Interviewer: The target is an archease domain-containing protein from Actinomycetes, possibly one domain of it: MSRGHRSLGHTADIVLQAWAPSRDECLAEAVIALVESFADTSGRRAEWSRAADLPAGTDQDTLLAALDEVIFILDTEGAVPVSVRTERTPGGLRLDLGLVALDKVQLTGTPPKAITLHGLRFGRIDSGWSCEVIVDI

The starting binder is a nanobody, numbered sequentially: QVQLVESGGALVQPGGSLRLSCAASGFTVSDYAMRWYRQAPGKEREWVAGMRPKKDRTSYEDSVKGRFTISRDDARNTVYLQMNSLKPEDTAVYYCNVLLHYYYWGQGTQVTVSS

This is the structural model for those sequences.
Amino acid sequence: MSRGHRSLGHTADIVLQAWAPSRDECLAEAVIALVESFADTSGRRAEWSRAADLPAGTDQDTLLAALDEVIFILDTEGAVPVSVRTERTPGGLRLDLGLVALDKVQLTGTPPKAITLHGLRFGRIDSGWSCEVIVDI
Amino acid sequence: QVQLVESGGALVQPGGSLRLSCAASGFTVSDYAMRWYRQAPGKEREWVAGMRPKKDRTSYEDSVKGRFTISRDDARNTVYLQMNSLKPEDTAVYYCNVLLHYYYWGQGTQVTVSS
Repeated sequence: MSRGHRSLGHTADIVLQAWAPSRDECLAEAVIALVESFADTSGRRAEWSRAADLPAGTDQDTLLAALDEVIFILDTEGAVPVSVRTERTPGGLRLDLGLVALDKVQLTGTPPKAITLHGLRFGRIDSGWSCEVIVDI
Repeated sequence: QVQLVESGGALVQPGGSLRLSCAASGFTVSDYAMRWYRQAPGKEREWVAGMRPKKDRTSYEDSVKGRFTISRDDARNTVYLQMNSLKPEDTAVYYCNVLLHYYYWGQGTQVTVSS
């Protein structure tokens, strides 16, 4: 299975889908899918980074925490990740997010307000992992 | 029409305090994330502080943590930056910022910290 993601639009919500051979790769694809649902980051390299420690929990809890951290960074710093690395830790999962200022990228959609818990799915499939996330915009 | 108007910039001595205001019109500040940036002469604009809508979570650039506080007054549709323990390196034009469909910036207010 190759990597991939997509978003499926609606006026009040969008649906993100992501897939990858492993859980942590799928989570990284979901982060990029969220950003690419509203911004064109093509060709952008990270200008600085932030680490975020996600608490231990279910796979769904971890995905929600990761995406909420992206929204937190967008909201407070006006920045978005263009790269994602993961590291397992005793307390859960550490994200290393490579960031770019949003005012340096072209907006292509409505920025996210929140991740909804309704319909959130993250789990194994025949060929790897997939997730589906509804985003309130 | 969206408008952001910063005020409160002044000349202050090191160790002093100053409160900046950003009066917003055309949108409700509590519905959107609000941010402060600054630009010193000859430097790029840099992020200082930001706050999320409605939950009041905040984040600060490392060099201002513990000294600066972002807040807002929803009744006045105004965002504030309280700056304490000011240092000469805080000298800059300060801008507030919001993202709606586009980034909107105010015109800035000059803060000068001079010994």

Where do they meet?

Designer: Mainly along the target's helical stretch from Asp68 to Glu77 and the following Gly78. Binder residues Arg35, Tyr37 and Trp47 hydrogen-bond to its backbone, CDR2 covers its Phe72, and CDR3 reaches a second target patch at Leu102, Asp103 and Pro111. Every structure here, and every effect of a mutation, is inferred by computation rather than measured.

Interviewer: Would Arg57Tyr with Ser59Gln, both in CDR2, be expected to mature affinity?

Designer: No, predicted affinity erodes sharply. Both original residues rest against the target's Phe72, and Ser59 also meets its Thr76. The candidate has no reliable pose, so the cause is unclear.

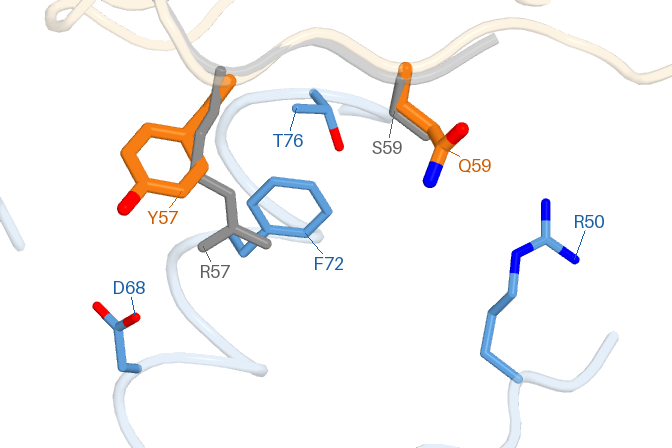
Arg57Tyr and Ser59Gln near target Phe72 and Thr76, with old side chains gray, new ones orange and target residues blue. The close-ups each come from a single predicted structure, whose polar contacts are dashed; the discussion ignores those that don't recur across predictions.

Interviewer: Do Met51His, Arg52His and Leu99Val reduce predicted affinity?

Designer: Yes, greatly, and no convincing complex emerges. Arg52 in CDR2 forms salt bridges with the target's Asp68 and Asp75, which a shorter, mostly neutral histidine is unlikely to replace. But Leu99 in CDR3 also contacts target Pro111, and Met51 grazes the helix, so the blame can't be assigned.

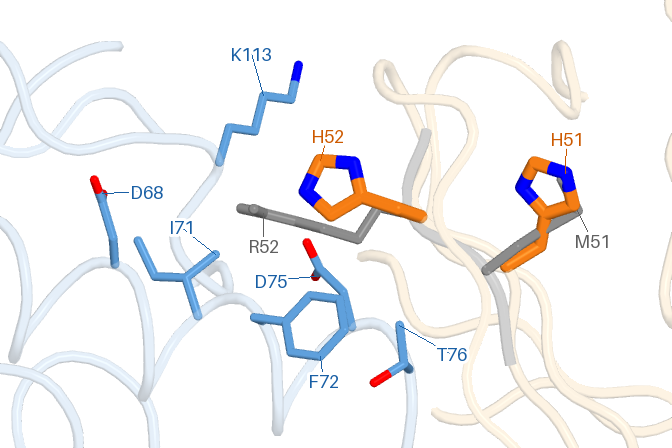
Met51His and Arg52His near target Asp68, Phe72 and Asp75.

Interviewer: Where does Ala33Arg with Thr58Asn land relative to the current lead?

Designer: Far below it in the predictions, with no dependable pose. Ala33 in CDR1 sits against the target's Asp75, where arginine may be too bulky despite its complementary charge. Thr58 only brushes target Phe72.

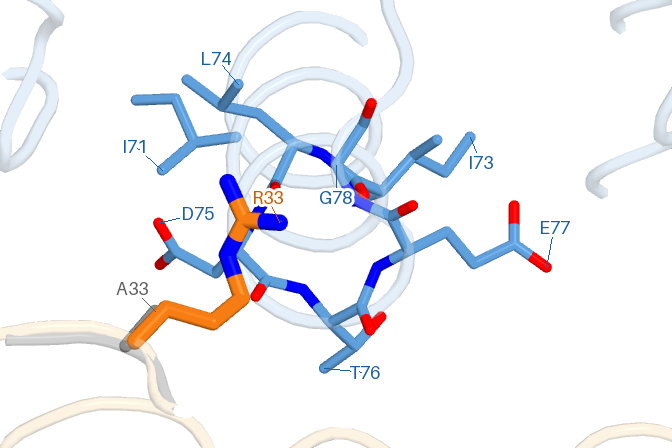
Ala33Arg near target Asp75, with the variant laid onto the earlier design's pose.

Interviewer: Would Arg35Ser, Arg57Ser and Tyr103Asn count as affinity maturation?

Designer: No, computed affinity falls steeply and the placement becomes uncertain. Arg35 in CDR1 hydrogen-bonds to the backbone of target Leu74 and Asp75, probably beyond serine's reach. The other mutations shorten binder residues touching target Phe72 and Gly78, so several contacts are at stake.

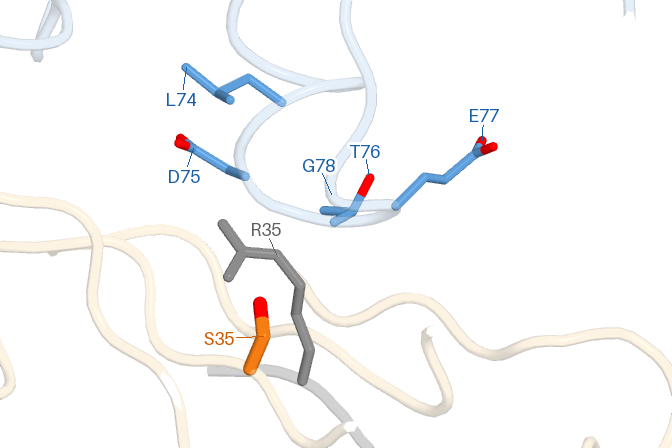
Arg35Ser beside target Leu74 through Gly78.

Interviewer: Does Arg57Trp with Ser59Tyr weaken predicted binding?

Designer: Yes, severely. Aromatic rings could in principle stack on the target's Phe72, which both original residues touch, but no trustworthy pose appears. Two large rings may crowd that surface.

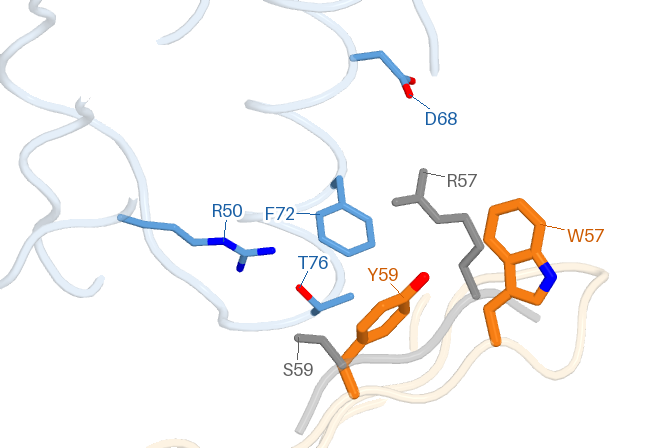
Arg57Trp and Ser59Tyr near target Phe72 and Thr76.

Interviewer: How does a candidate with Arg52Leu, Thr58Asp and Tyr102Phe compare?

Designer: It is predicted far below the current lead, without a settled pose. Leucine can't make Arg52's salt bridges, and Asp58 adds negative charge near an acidic helix; either could hurt. The binder's Tyr102 only skims target Leu107.

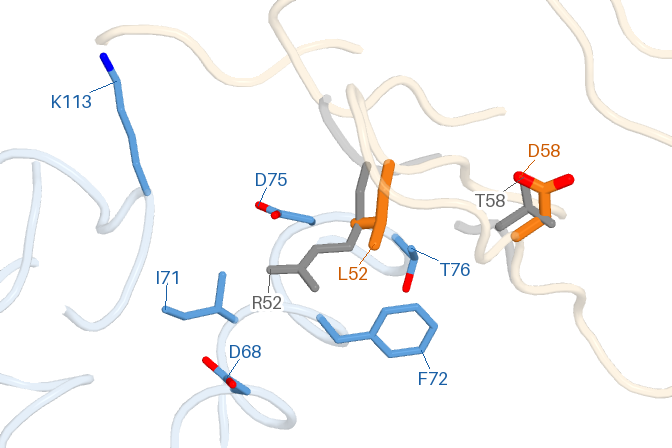
Arg52Leu and Thr58Asp near target Asp68, Phe72 and Asp75.

Interviewer: Would Arg52Lys, His101Asn and Tyr103Gln mature affinity?

Designer: Yes, predicted affinity rises, and this becomes the current lead. Lys52 gives up the bridge to target Asp68 but still pairs with Asp75 and lies against Phe72. In CDR3, Gln103 trades tyrosine's hydrogen bond with the target's Gly78 backbone for one with target Asp103, staying against target Leu102. Position 101 grazes target Leu107 either way. The amide plausibly suits its acidic partner, though no mutation is isolated.

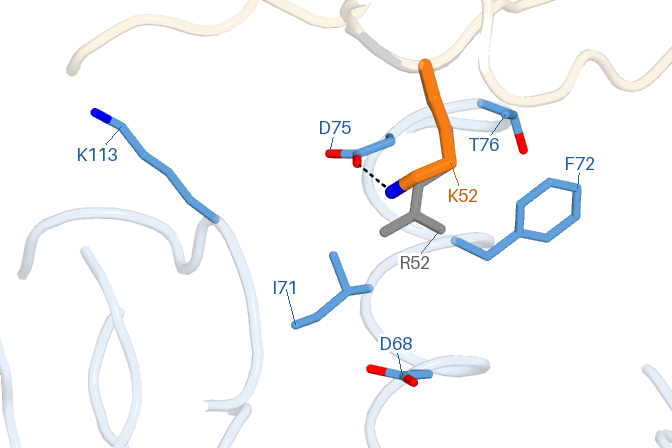
Arg52Lys near target Asp68, Phe72 and Asp75.

Interviewer: Do Arg35Lys, Leu99Val and Gln103Tyr cost affinity?

Designer: Yes, a great deal is predicted to go, along with any clear pose. Lysine keeps the charge but lacks the branched tip with which Arg35 can bond to several backbone oxygens. The mutations also alter both binder residues resting on target Leu102.

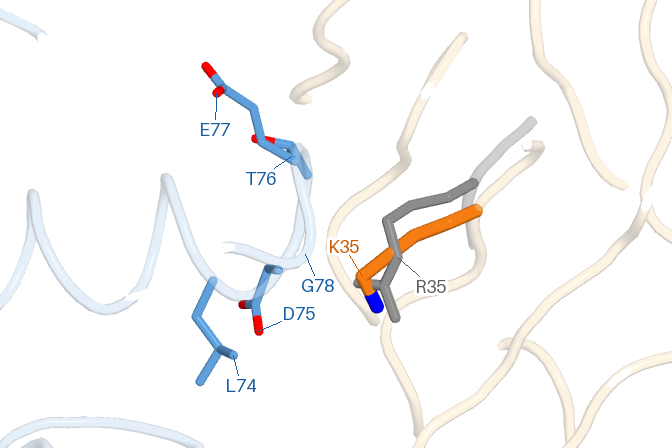
Arg35Lys beside target Leu74 through Gly78.

Interviewer: Where does Ala33Gly with Lys54Gly land?

Designer: Above the current lead in the predictions, so both carry forward. Gly33 recedes from the target's Asp75, while the binder's Pro53 comes into contact with it and Lys52 loses its salt bridge there. Position 54 has no consistent contact before or after. The glycines may let the loops settle differently, but the contacts don't clearly explain the gain.

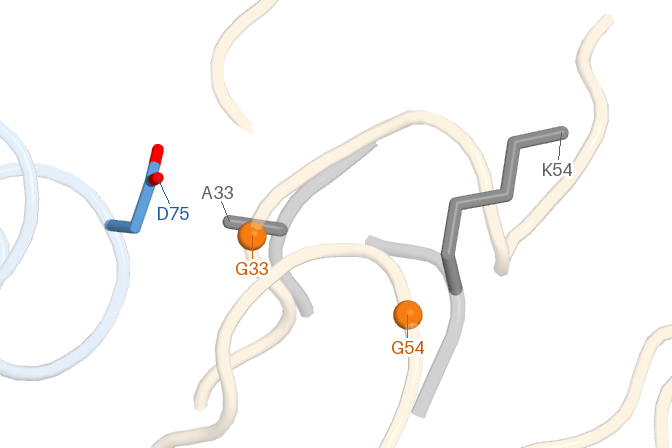
Ala33Gly and Lys54Gly with target Asp75.

Interviewer: Is Gly50Ser with Ser59Leu an affinity-maturing change?

Designer: No, modelled affinity drops heavily, with no credible pose. The binder's Gly50 in CDR2 makes a backbone-to-backbone hydrogen bond with target Thr76, an approach that may leave no room for a side chain. Leu59 also adds bulk where serine meets that threonine.

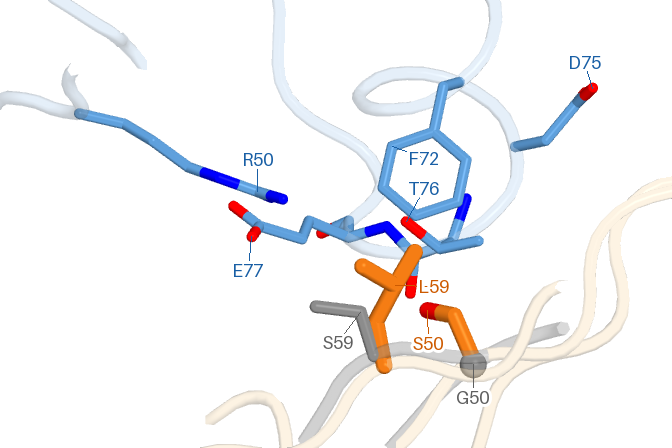
Gly50Ser and Ser59Leu near target Phe72 and Thr76, with the variant laid onto the earlier design's pose.

Interviewer: Does Gly50Asp with Lys52Arg reduce affinity?

Designer: Yes, drastically by prediction, and the pose is unresolved. Arginine at 52, beside target Phe72, is compatible with the starting complex, so suspicion falls on Asp50. It would put bulk and negative charge against target Thr76, between two acidic residues.

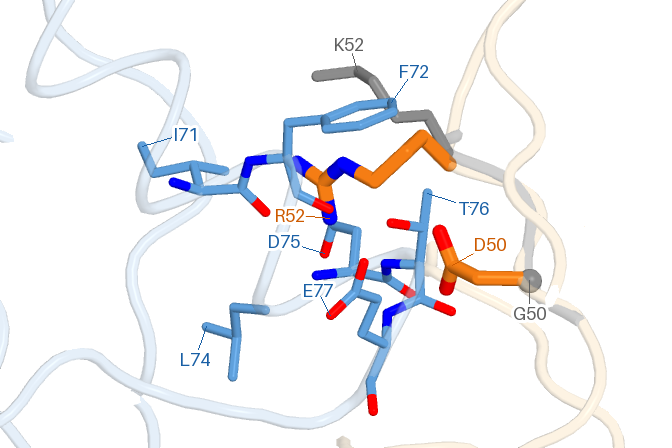
Gly50Asp and Lys52Arg near target Phe72 and Thr76, with the variant laid onto the earlier design's pose.

Interviewer: Where does Leu99Val with Gln103Val fall?

Designer: Far below the current lead, as modelled. Leu99 spans the target's Leu74, Leu102 and Pro111, whereas valine reaches only Leu102. Val103 touches target Asp103 but can't hydrogen-bond to it, and leaves target Leu102. The binder's Lys52 regains its salt bridge, evidently without compensating.

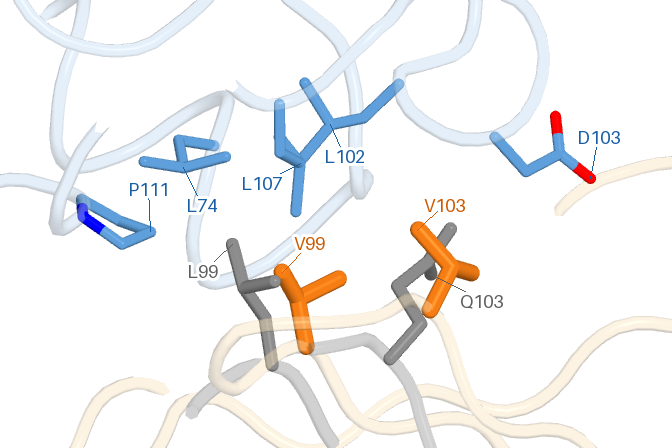
Leu99Val and Gln103Val near target Leu74, Leu102, Asp103 and Pro111.

Interviewer: Would Leu99Ile with Leu100Phe mature affinity?

Designer: No, predicted affinity erodes. Isoleucine matches leucine's size but branches earlier, and it too misses target Leu74 and Pro111, suggesting that shape matters. Phe100 only grazes Pro111, as leucine does. Other contacts go too, including the binder's Arg45 salt bridge to target Asp103.

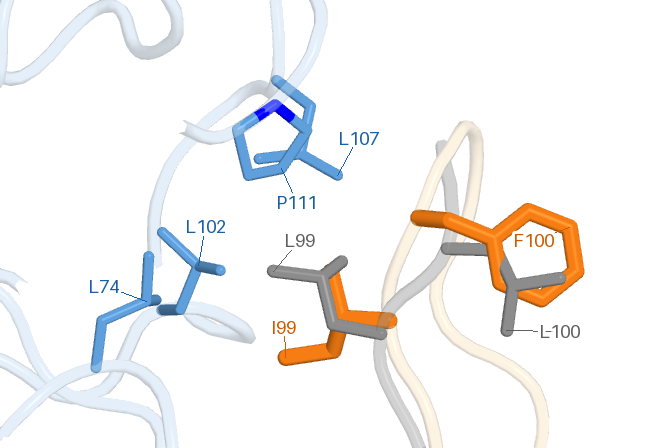
Leu99Ile and Leu100Phe near target Leu74, Leu102 and Pro111.

Interviewer: Does Ser59Arg with Leu99Ile lower affinity?

Designer: Yes, it is predicted to decrease. Arg59 keeps serine's contacts and gains a salt bridge to target Glu77, but approaches the target's positively charged Arg50, which may offset that. Ile99 again reaches only target Leu102, and the binder's Gln103 loses its hydrogen bond.

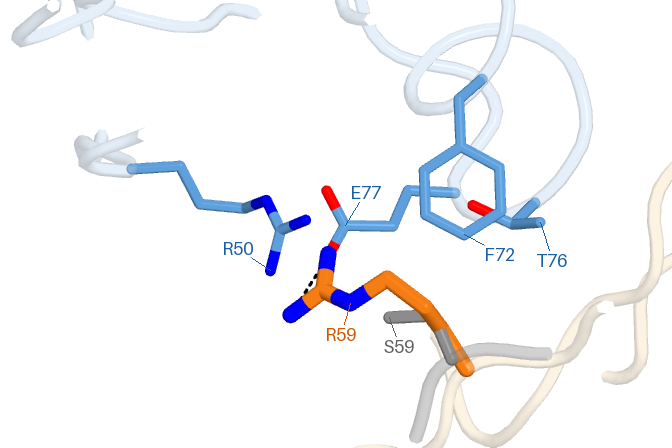
Ser59Arg among target Arg50, Phe72, Thr76 and Glu77.

Interviewer: How do Tyr32Arg, Ser59Thr and Leu100Glu fare together?

Designer: They land below the current lead in the predictions. Tyr32 in CDR1 lightly touches the target's Lys113, so arginine there brings like charges together. Thr59 keeps target Thr76 but loses Phe72, while Glu100 stays marginal to Pro111. Repulsion and lost packing are both plausible causes.

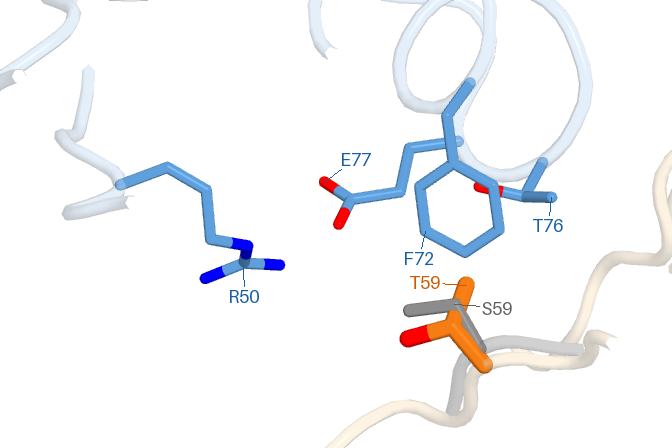
Ser59Thr near target Phe72 and Thr76.

Interviewer: Would Pro53Ala with Lys55Ser be affinity-maturing?

Designer: Yes, computed affinity improves, making this the current lead. Pro53 in CDR2 simply rests on target Asp75, whereas Ala53 hydrogen-bonds to it through its backbone. Proline lacks a backbone NH, so freeing that donor is a plausible explanation, though Lys55Ser, with no lasting contact either way, may contribute. The binder's Arg45 salt bridge disappears here too, so it seems dispensable.

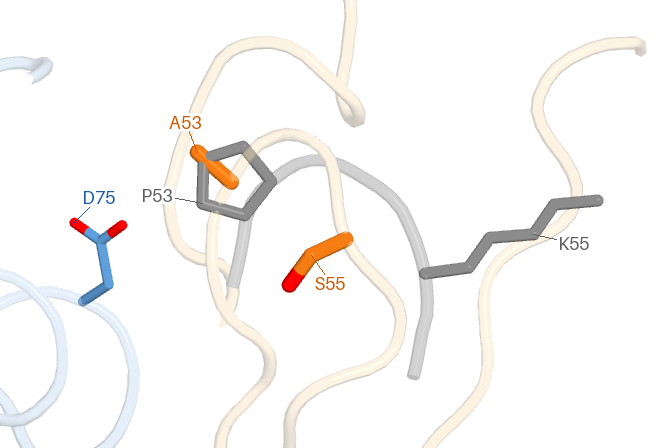
Pro53Ala and Lys55Ser with target Asp75.

Interviewer: Does Arg35Ala with Leu99Thr reduce affinity?

Designer: Yes, the predicted loss is large. Ala35 forfeits arginine's backbone hydrogen bonds and scarcely reaches target Thr76. Thr99 retains only target Leu102, and the binder's Gly50 loses its bond to Thr76. A new salt bridge from binder Arg57 to target Glu69 doesn't rescue it.

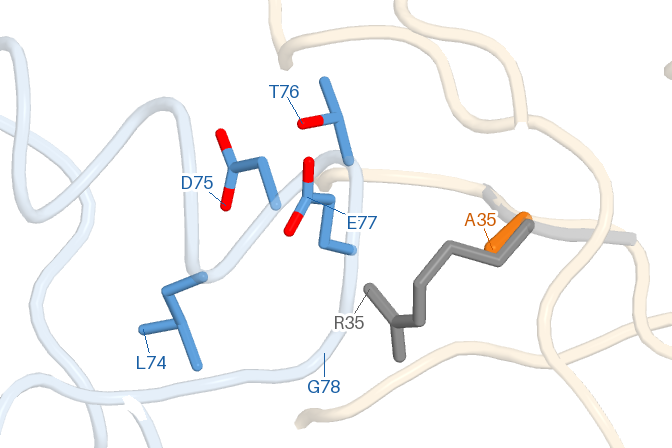
Arg35Ala beside target Leu74 through Gly78.

Interviewer: Where does Lys52Arg with Gln103Glu land?

Designer: On par in the predictions, so the current lead stays. Arg52 adds salt bridges to target Asp68 and Asp75 and touches Ile71. Glu103 stays against target Leu102 but loses the hydrogen bond to target Asp103, as expected between two acids. Gain and loss may cancel, or both may be small.

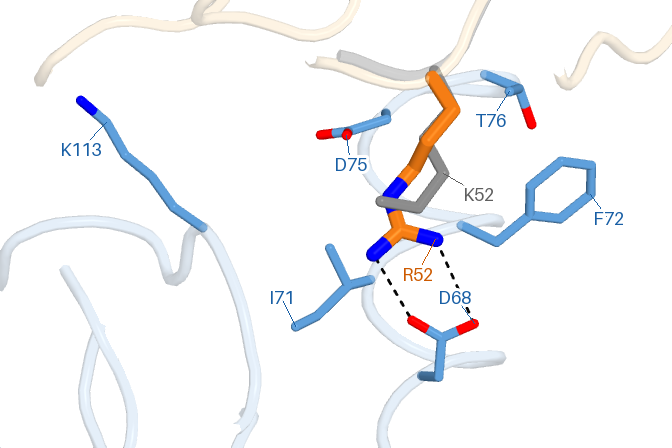
Lys52Arg near target Asp68, Ile71, Phe72 and Asp75.

Interviewer: Which design comes out best overall?

Designer: The one carrying Ala33Gly, Arg52Lys, Pro53Ala, Lys54Gly, Lys55Ser, His101Asn and Tyr103Gln. It has a confidently modelled interface and is predicted to bind far better than the start: QVQLVESGGALVQPGGSLRLSCAASGFTVSDYGMRWYRQAPGKEREWVAGMKAGSDRTSYEDSVKGRFTISRDDARNTVYLQMNSLKPEDTAVYYCNVLLNYQYWGQGTQVTVSS

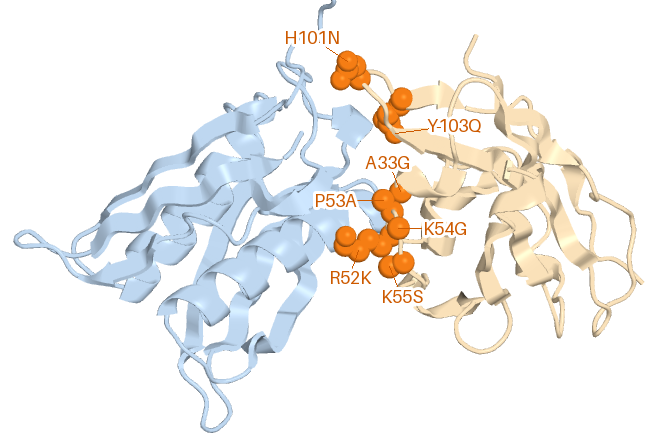
The whole final complex, with the target pale blue, the binder pale orange and side chains that differ from the start as orange spheres.

Interviewer: What does this target want from a binder?

Designer: The predictions favor hydrogen bonds to the target backbone from Leu74 to Glu77, supplied by the binder's Arg35, Tyr37, Trp47 and Gly50. Along the acidic helix, they favor lysine or arginine at binder position 52, a free backbone NH at 53, and Arg57, which ends up bridging to target Asp68 while touching Phe72. Binder positions 33 and 59 do best small. At the second patch, the binder's Leu99 spans target Leu74, Leu102 and Pro111, and its Gln103 hydrogen-bonds to target Asp103.

Because mutations come in groups, individual effects remain inferences. Still, the predictions argue against replacing the binder's Arg35, adding a side chain at 50, enlarging 59, putting an early-branching residue at 99, or bringing positive charge close to the target's Arg50 or Lys113.